A tryptophan beside the two redox-active cysteines is the landmark of this site on bacterial thioredoxin, the target for a nanobody (VHH) design. All structures and binding outcomes described here came from computer prediction, and none was tested experimentally.

Target sequence: MAKPVTITDENFETEVLNSDKPVLIDFWAEWCGPCKAIAPAIEELAEEFEGKVKVGKLDVDNNQKIPIQYGIRSIPTLLFFKNGTVVDTIIGAVPKQQIKSKLEELVSG

Starting nanobody: EVQLQASGGGFVQPGGSLRLSCAASGSIDDVDQIGWFRQAPGKEREFVSAIDLDGSGTSYYADSVKGRFTISRDNSKNTVYLQMNSLRAEDTATYYCAPDAYDYFSDDPDYWGQGTQVTVSS

Predicted structure:
């Protein structure tokens, strides 16, 4: 069963920038209710897109460098990476299908 | 738009206690959570504690303050408290309270306000 990869300030370059697959990053925190509301969808999508998209999560309370660098202003925020660059963004809690549709575009496009 | 005012800071010796207050200037009926954050000079703002304003009243604590700090709400007033016990030098910071901070990670001084200074020193 594929689970989201834990992304940190320390492993971001390796796991995200140098990934040979597109990457979805979920920026979250334990105290964030809307973040926890989409967590099950993120886990399901990590399994559904195994081998096609790397799905990761970054805890903003314990990793401050990357959120600042990418201008994360609210959580949850989803960043979609392809070839080391951000190609799409979702801000806020949204239905699983909306996230899935963007992942399908990320894979095909 | 609700405005929150943090107060109750001061000077205290290590091991001492302080109680911070976060008072609302308006209705908080549409606010889902009130949180406390702190910032020491030269450091990034960090999460301290939060309380959900739903019926559960679920409370959250940063690992560094668990067991020493308690967040609570006065149901008869639009006020949230942070009871800080067993204070340490590393708790020295400006403390801020904010509504629904997950919606608004900002350097905007109007959002955070001036905060209240806590200084723990012998």

Residues are numbered sequentially along each chain, without an antibody numbering scheme. In the starting model, the target's W31 lay against the nanobody's framework residues F37, F47 and Y60, and against Y102 of CDR3, the third binding loop. Q33 in CDR1 hydrogen-bonded to the backbone of the same tryptophan, while CDR3 also reached the target loop running from R73 to I75. Every mutation below was made in the nanobody, and each step was compared with the working design, the best up to that point.

## Step 1: Positions 104 and 105

Y104->D/F105->V replaced two CDR3 aromatics: Y104 had grazed the target's R73 and S74, and F105 had rested against R73. The pair was predicted to diminish binding sharply, and no reliable complex emerged. Shrinking both side chains may have removed too much surface, which an aspartate near the arginine evidently did not make up for.

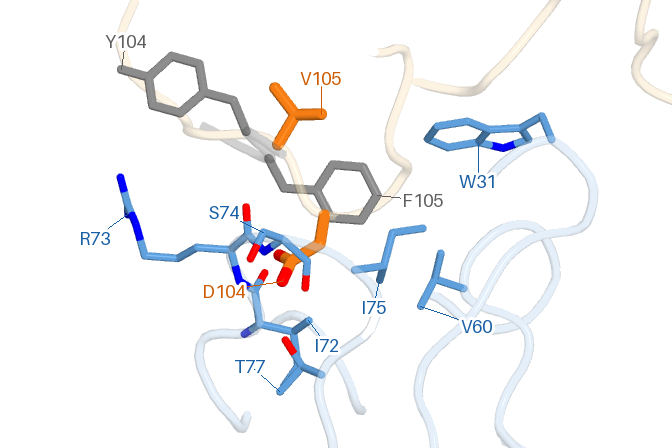
Y104->D/F105->V laid onto the earlier pose near R73 and S74, with old side chains gray, new ones orange and target residues blue. Dashes in these pictures mark polar contacts in a single prediction; only those that persist from model to model count as bonds in the text.

## Step 2: Positions 102 and 105

Y102->A/F105->L again changed the residue against the target's R73, together with Y102, which covered the target's W31, C32 and P34 and shared a backbone hydrogen bond with I75. The predicted damage was severe, leaving the nanobody's placement uncertain. Alanine's methyl group probably could not fill the space of a ring, though the leucine may also have contributed.

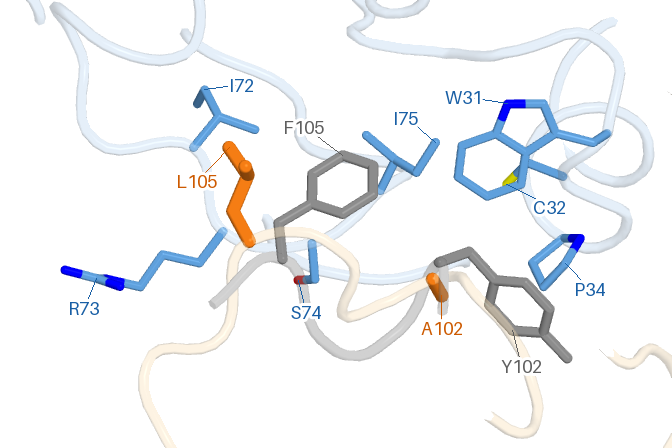
Y102->A/F105->L beside the target's W31, C32, P34 and R73.

## Step 3: Threonine and tyrosine

Y102->T/F105->Y put a small polar residue where a ring had met the target's W31, and added a hydroxyl to the ring on R73. Predicted binding fell steeply, with no dependable pose. Since the change at 105 was modest, the threonine was the likelier cause.

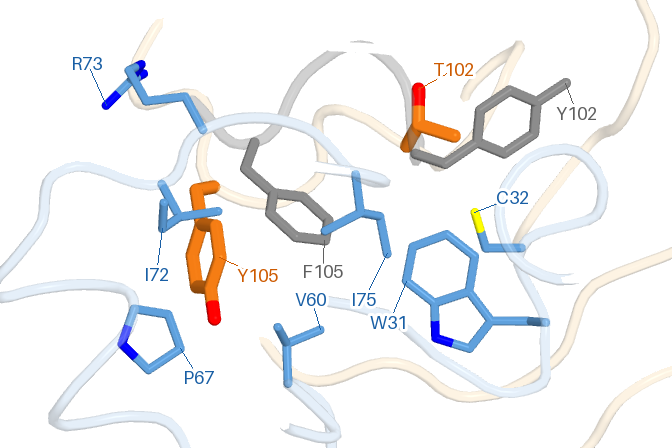
Y102->T/F105->Y with the target's W31, C32, R73 and I75.

## Step 4: CDR1 and CDR3

In Q33->L/D103->N, the glutamine had hydrogen-bonded to the backbone of the target's W31, and the aspartate had brushed R73 and S74. These mutations were predicted to be highly damaging, and the model settled on no clear arrangement. Leucine's side chain cannot form hydrogen bonds, and asparagine lacks a negative charge to complement R73, so either loss could have mattered.

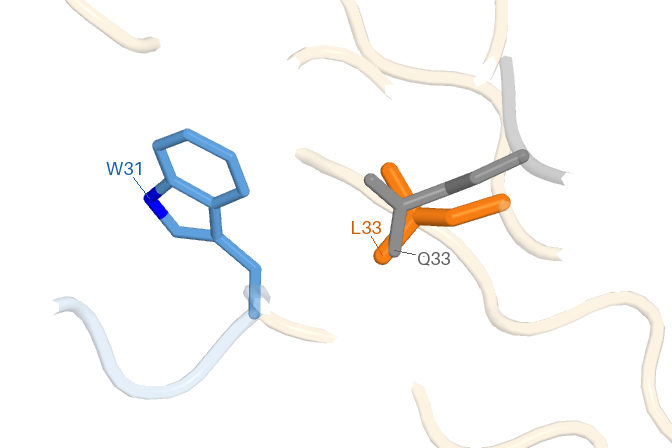
Q33->L next to the target's W31.

## Step 5: Arginine and leucine

Y102->R/F105->L exchanged the rings lying on the target's W31, C32 and P34 and on its R73. A large drop in binding was predicted, and the new contacts could not be assigned. Arginine is long enough to replace tyrosine, but its charge plausibly suited this largely nonpolar patch poorly.

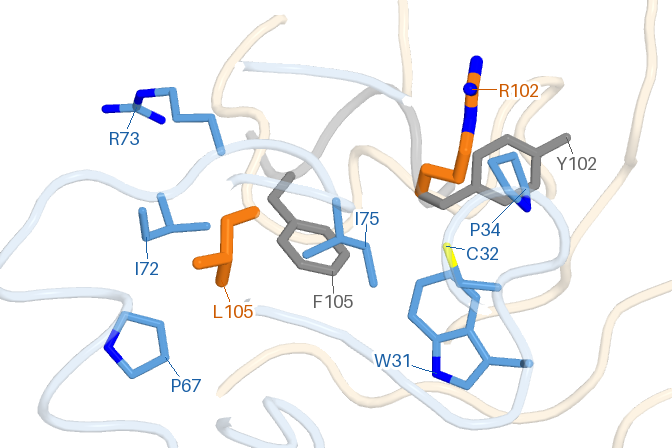
Y102->R/F105->L among the target's W31, C32, P34 and R73.

## Step 6: Positions 101 and 102

A101->M/Y102->L altered an alanine that just reached the target's W31 and the tyrosine that lay against it. The combination was predicted to diminish binding greatly and gave no trustworthy pose. Both replacements were hydrophobic, so shape may have been the problem: leucine has no flat face, and methionine needs more room than alanine.

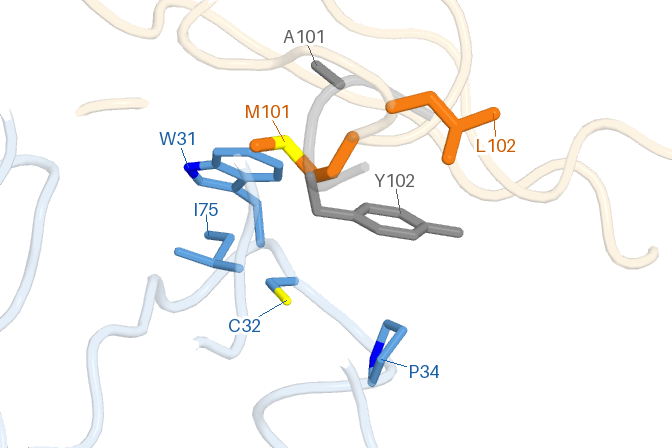
A101->M/Y102->L laid onto the earlier pose at the target's W31, C32 and P34.

## Step 7: Positions 102 and 103

Y102->V/D103->N changed the tyrosine over the target's W31, C32 and P34, plus the aspartate skimming R73 and S74. The prediction was strongly unfavorable, without a convincing complex. Valine was probably too short to span the patch, although the lost charge at 103 remained another explanation.

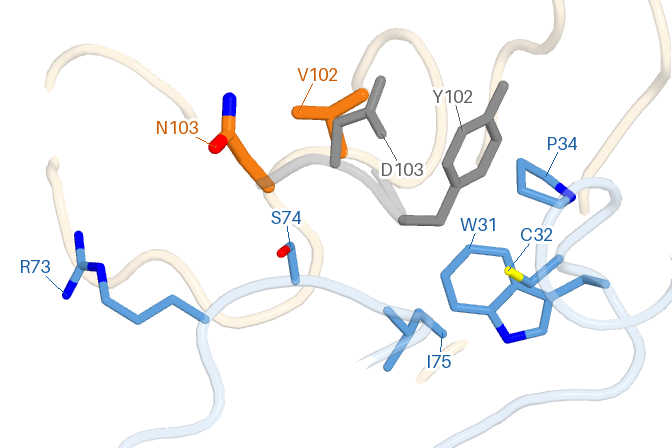
Y102->V/D103->N laid onto the earlier pose near the target's W31, P34, R73 and S74.

## Step 8: Positions 105 and 106

F105->W/S106->D involved two neighbors of the target's R73, which the phenylalanine had pressed against and the serine had only grazed. The pair was predicted to boost binding, and both mutations entered the working design. W105 and D106 each touched R73 only lightly, so the direct contacts did not explain the gain. Attraction between aspartate and arginine may have helped, but neither mutation was tried alone.

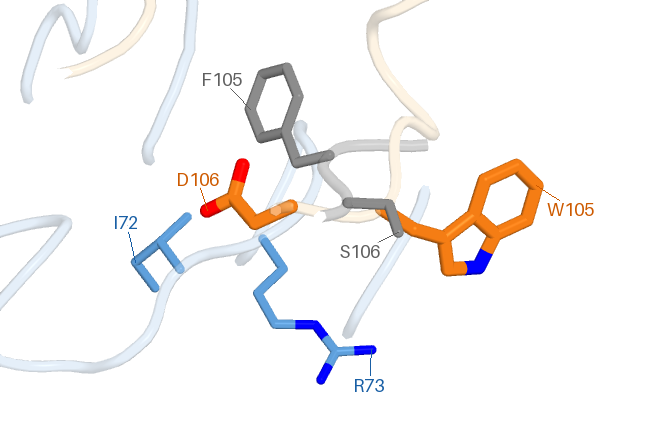
F105->W/S106->D near the target's I72 and R73, with the old nanobody laid onto the new pose.

## Step 9: Phenylalanine and glutamate

Y102->F/D103->E removed the hydroxyl from a ring now contacting the target's W31, C32, P34 and I75, and lengthened an acid that brushed S74 and I75. This was predicted to diminish binding, and the working design stood. F102 kept the tyrosine's packing and its backbone hydrogen bond to I75, while E103 grazed only S74 and the nanobody's W105 gained contact with that serine. Such similar contacts left the cause unclear.

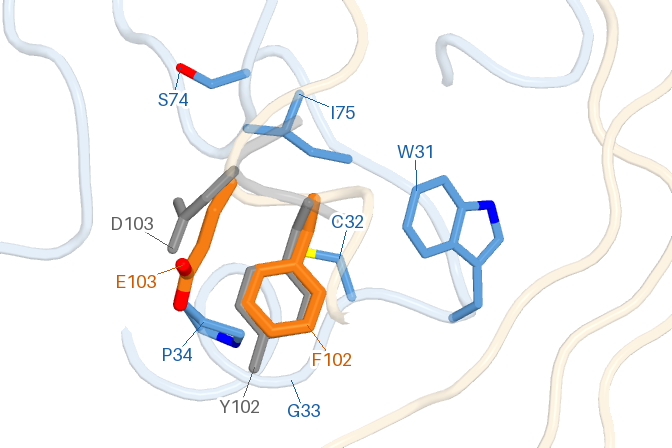
Y102->F/D103->E beside the target's W31, C32, P34, S74 and I75.

## Step 10: Positions 104 and 106

Y104->W/D106->N replaced a tyrosine lightly touching the target's R73 and S74 and an aspartate at the edge of R73. Heavy damage to binding was predicted, and no credible pose remained. The larger ring may not have fitted, or neutralizing the aspartate may have removed a useful attraction.

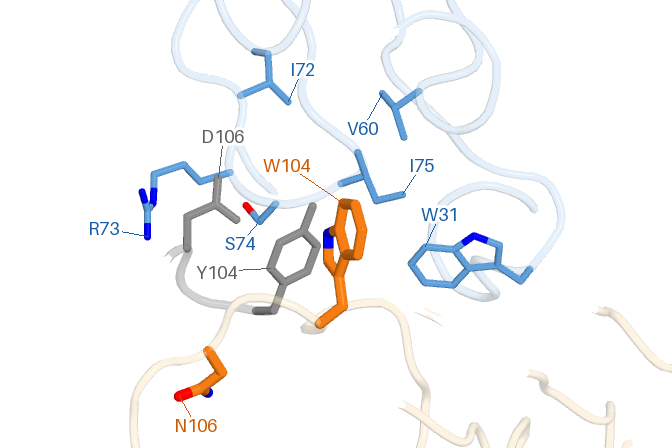
Y104->W/D106->N with the target's W31, V60, R73 and S74.

## Step 11: Positions 33 and 102

Q33->P/Y102->D changed two partners of the target's W31, one hydrogen-bonded to its backbone and the other packed against it. Together they were predicted to be very damaging, leaving the complex unresolved. Proline could not supply glutamine's side-chain bond, and aspartate would have brought a charge to a nonpolar surface; either might have sufficed.

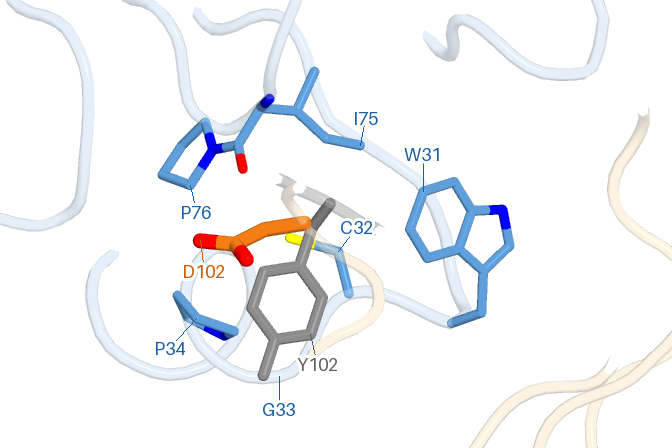
Y102->D near the target's W31, C32, P34 and I75.

## Step 12: Positions 102 and 104

Y102->D/Y104->F substituted the tyrosine on the target's W31, C32, P34 and I75 and the one skimming R73 and S74. Binding was predicted to diminish drastically, with no secure placement. Position 104 lost only a hydroxyl, which made the small, charged residue at 102 the stronger suspect.

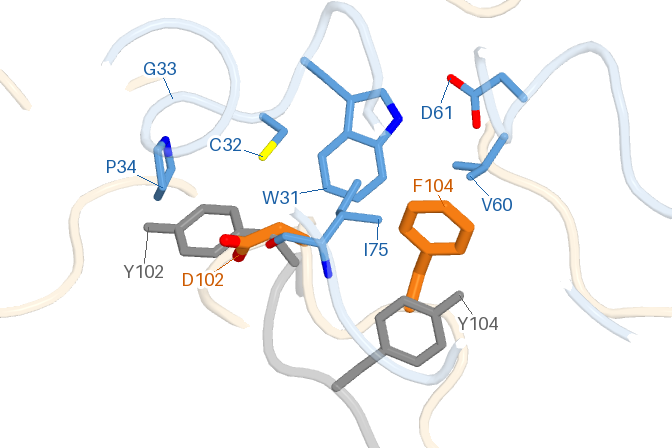
Y102->D/Y104->F laid onto the earlier pose by the target's W31, P34, V60 and I75.

## Step 13: Threonine and glutamine

Y102->T/Y104->Q put polar side chains in place of the same tyrosines, the first lying against the target's W31 and the second near R73 and S74. The variant fared far worse in the prediction and lacked a well-defined pose. Removing both rings presumably left too little nonpolar surface facing the target.

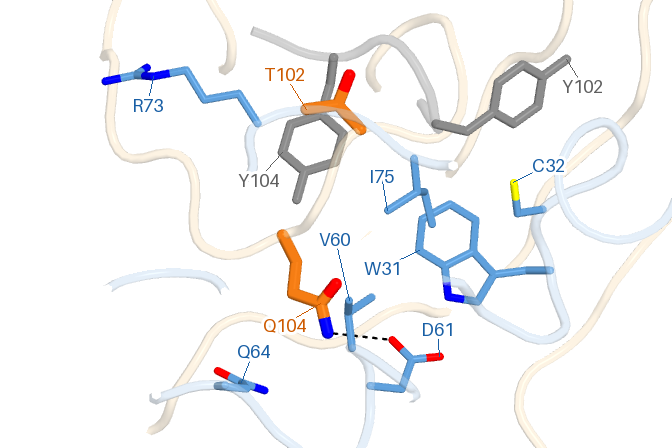
Y102->T/Y104->Q among the target's W31, V60, R73 and I75.

## Step 14: Positions 101 and 104

A101->M/Y104->L changed an alanine that now packed against the target's W31 and the tyrosine bordering R73 and S74. The pair was predicted to be severely damaging, and its contacts were uncertain. Keeping Y102 was therefore not enough, perhaps because of crowding at 101 or the missing ring at 104.

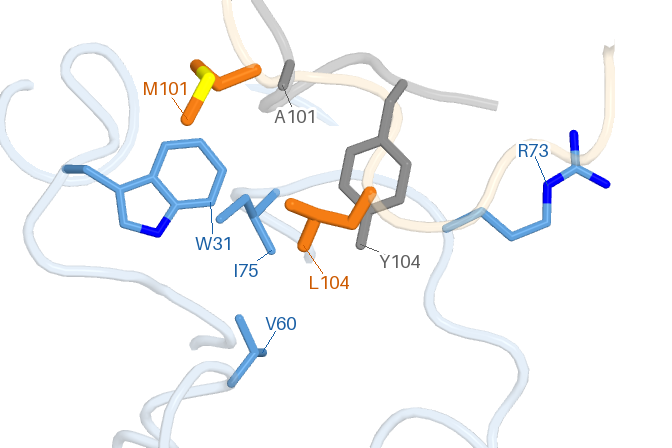
A101->M/Y104->L laid onto the earlier pose near the target's W31, V60 and R73.

## Step 15: Tryptophan and leucine

A101->W/Y102->L replaced adjacent residues that both rested on the target's W31. A major loss of binding was predicted, with no reliable docking arrangement. A ring at 101 apparently could not stand in for the one at 102, and may itself have been too bulky.

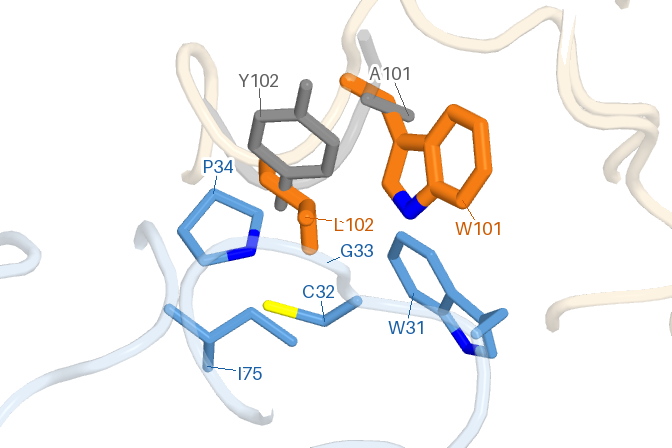
A101->W/Y102->L laid onto the earlier pose at the target's W31, C32 and P34.

## Step 16: CDR2 and CDR3

A50->F/Y102->F enlarged a CDR2 alanine that just reached the target's W31 and removed the hydroxyl from the tyrosine packed there. This was predicted to diminish binding markedly, and the pose became doubtful. Because F102 had preserved the contacts in step 9, crowding of W31 by F50 was the more plausible cause.

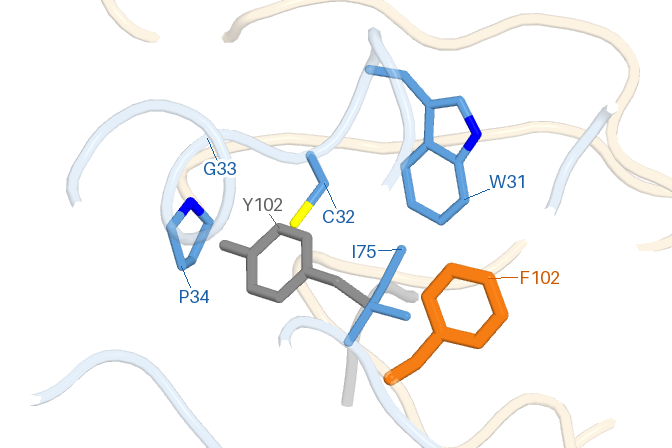
Y102->F laid onto the earlier pose beside the target's W31, C32, P34 and I75.

## Step 17: Positions 105 and 107

W105->Q/D107->P replaced a tryptophan that grazed the target's R73 and an aspartate with no consistent target contact. The pair was predicted to be advantageous and was carried forward. Both new residues packed against R73, and Q105 formed a backbone-to-backbone hydrogen bond with it.

Nearby, the nanobody's Y104 gained packing on the target's W31 and V60, and D103 on S74, while A101 lost its packing on W31 and Y102 on I75. These shifts suggested that CDR3 had settled differently, perhaps stiffened by proline, though the two mutations were not separated.

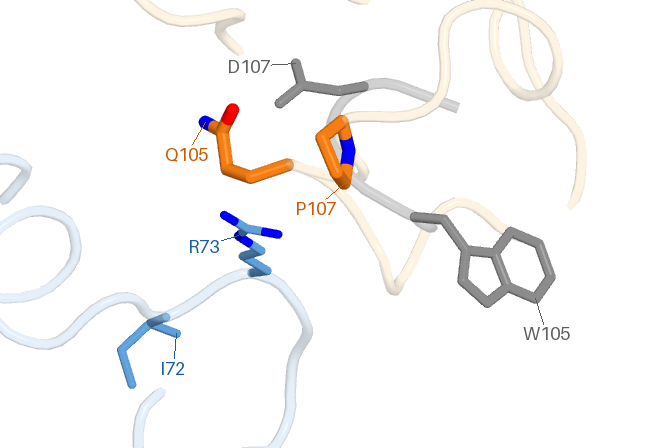
W105->Q/D107->P near the target's I72 and R73, with the old nanobody laid onto the new pose.

## What the target wants

The best design came from step 17 and differed from the start by F105->Q/S106->D/D107->P. Its predicted binding was far better than the starting design's, although the modelled interface was only moderately certain.

Final nanobody: EVQLQASGGGFVQPGGSLRLSCAASGSIDDVDQIGWFRQAPGKEREFVSAIDLDGSGTSYYADSVKGRFTISRDNSKNTVYLQMNSLRAEDTATYYCAPDAYDYQDPDPDYWGQGTQVTVSS

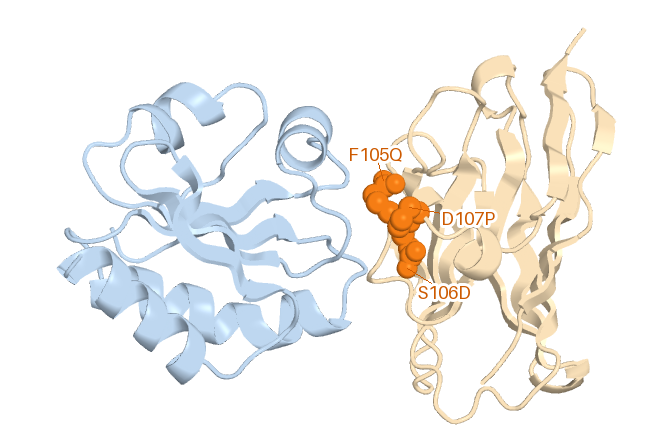
The final complex, with the target pale blue, the nanobody pale orange and the side chains that differ from the start as orange spheres.

The predictions favored surrounding the target's W31 with aromatic side chains from the nanobody's F37, F47, Y60, Y102 and Y104, with Q33 hydrogen-bonding to its backbone. Y102 also covered the target's C32 and P34, and Y104 reached V60 and the R73 to I75 loop. The framework, never mutated, added Y60's hydrogen bond to the target's K36 and E44's packing on I68.

Along the target's loop, the favored design relied on backbone pairing, of Y102 with I75 and of Y104 and Q105 with R73. Position 105 did not need a ring: glutamine, alongside D106 and P107, served best there.

Because mutations always came in pairs, individual blame remained an inference. Still, the predictions favored keeping both CDR3 tyrosines, Q33 and D103, and avoiding small, aliphatic or charged replacements at 102 and bulky side chains at 50 or 101, where alanine sat beside the target's tryptophan.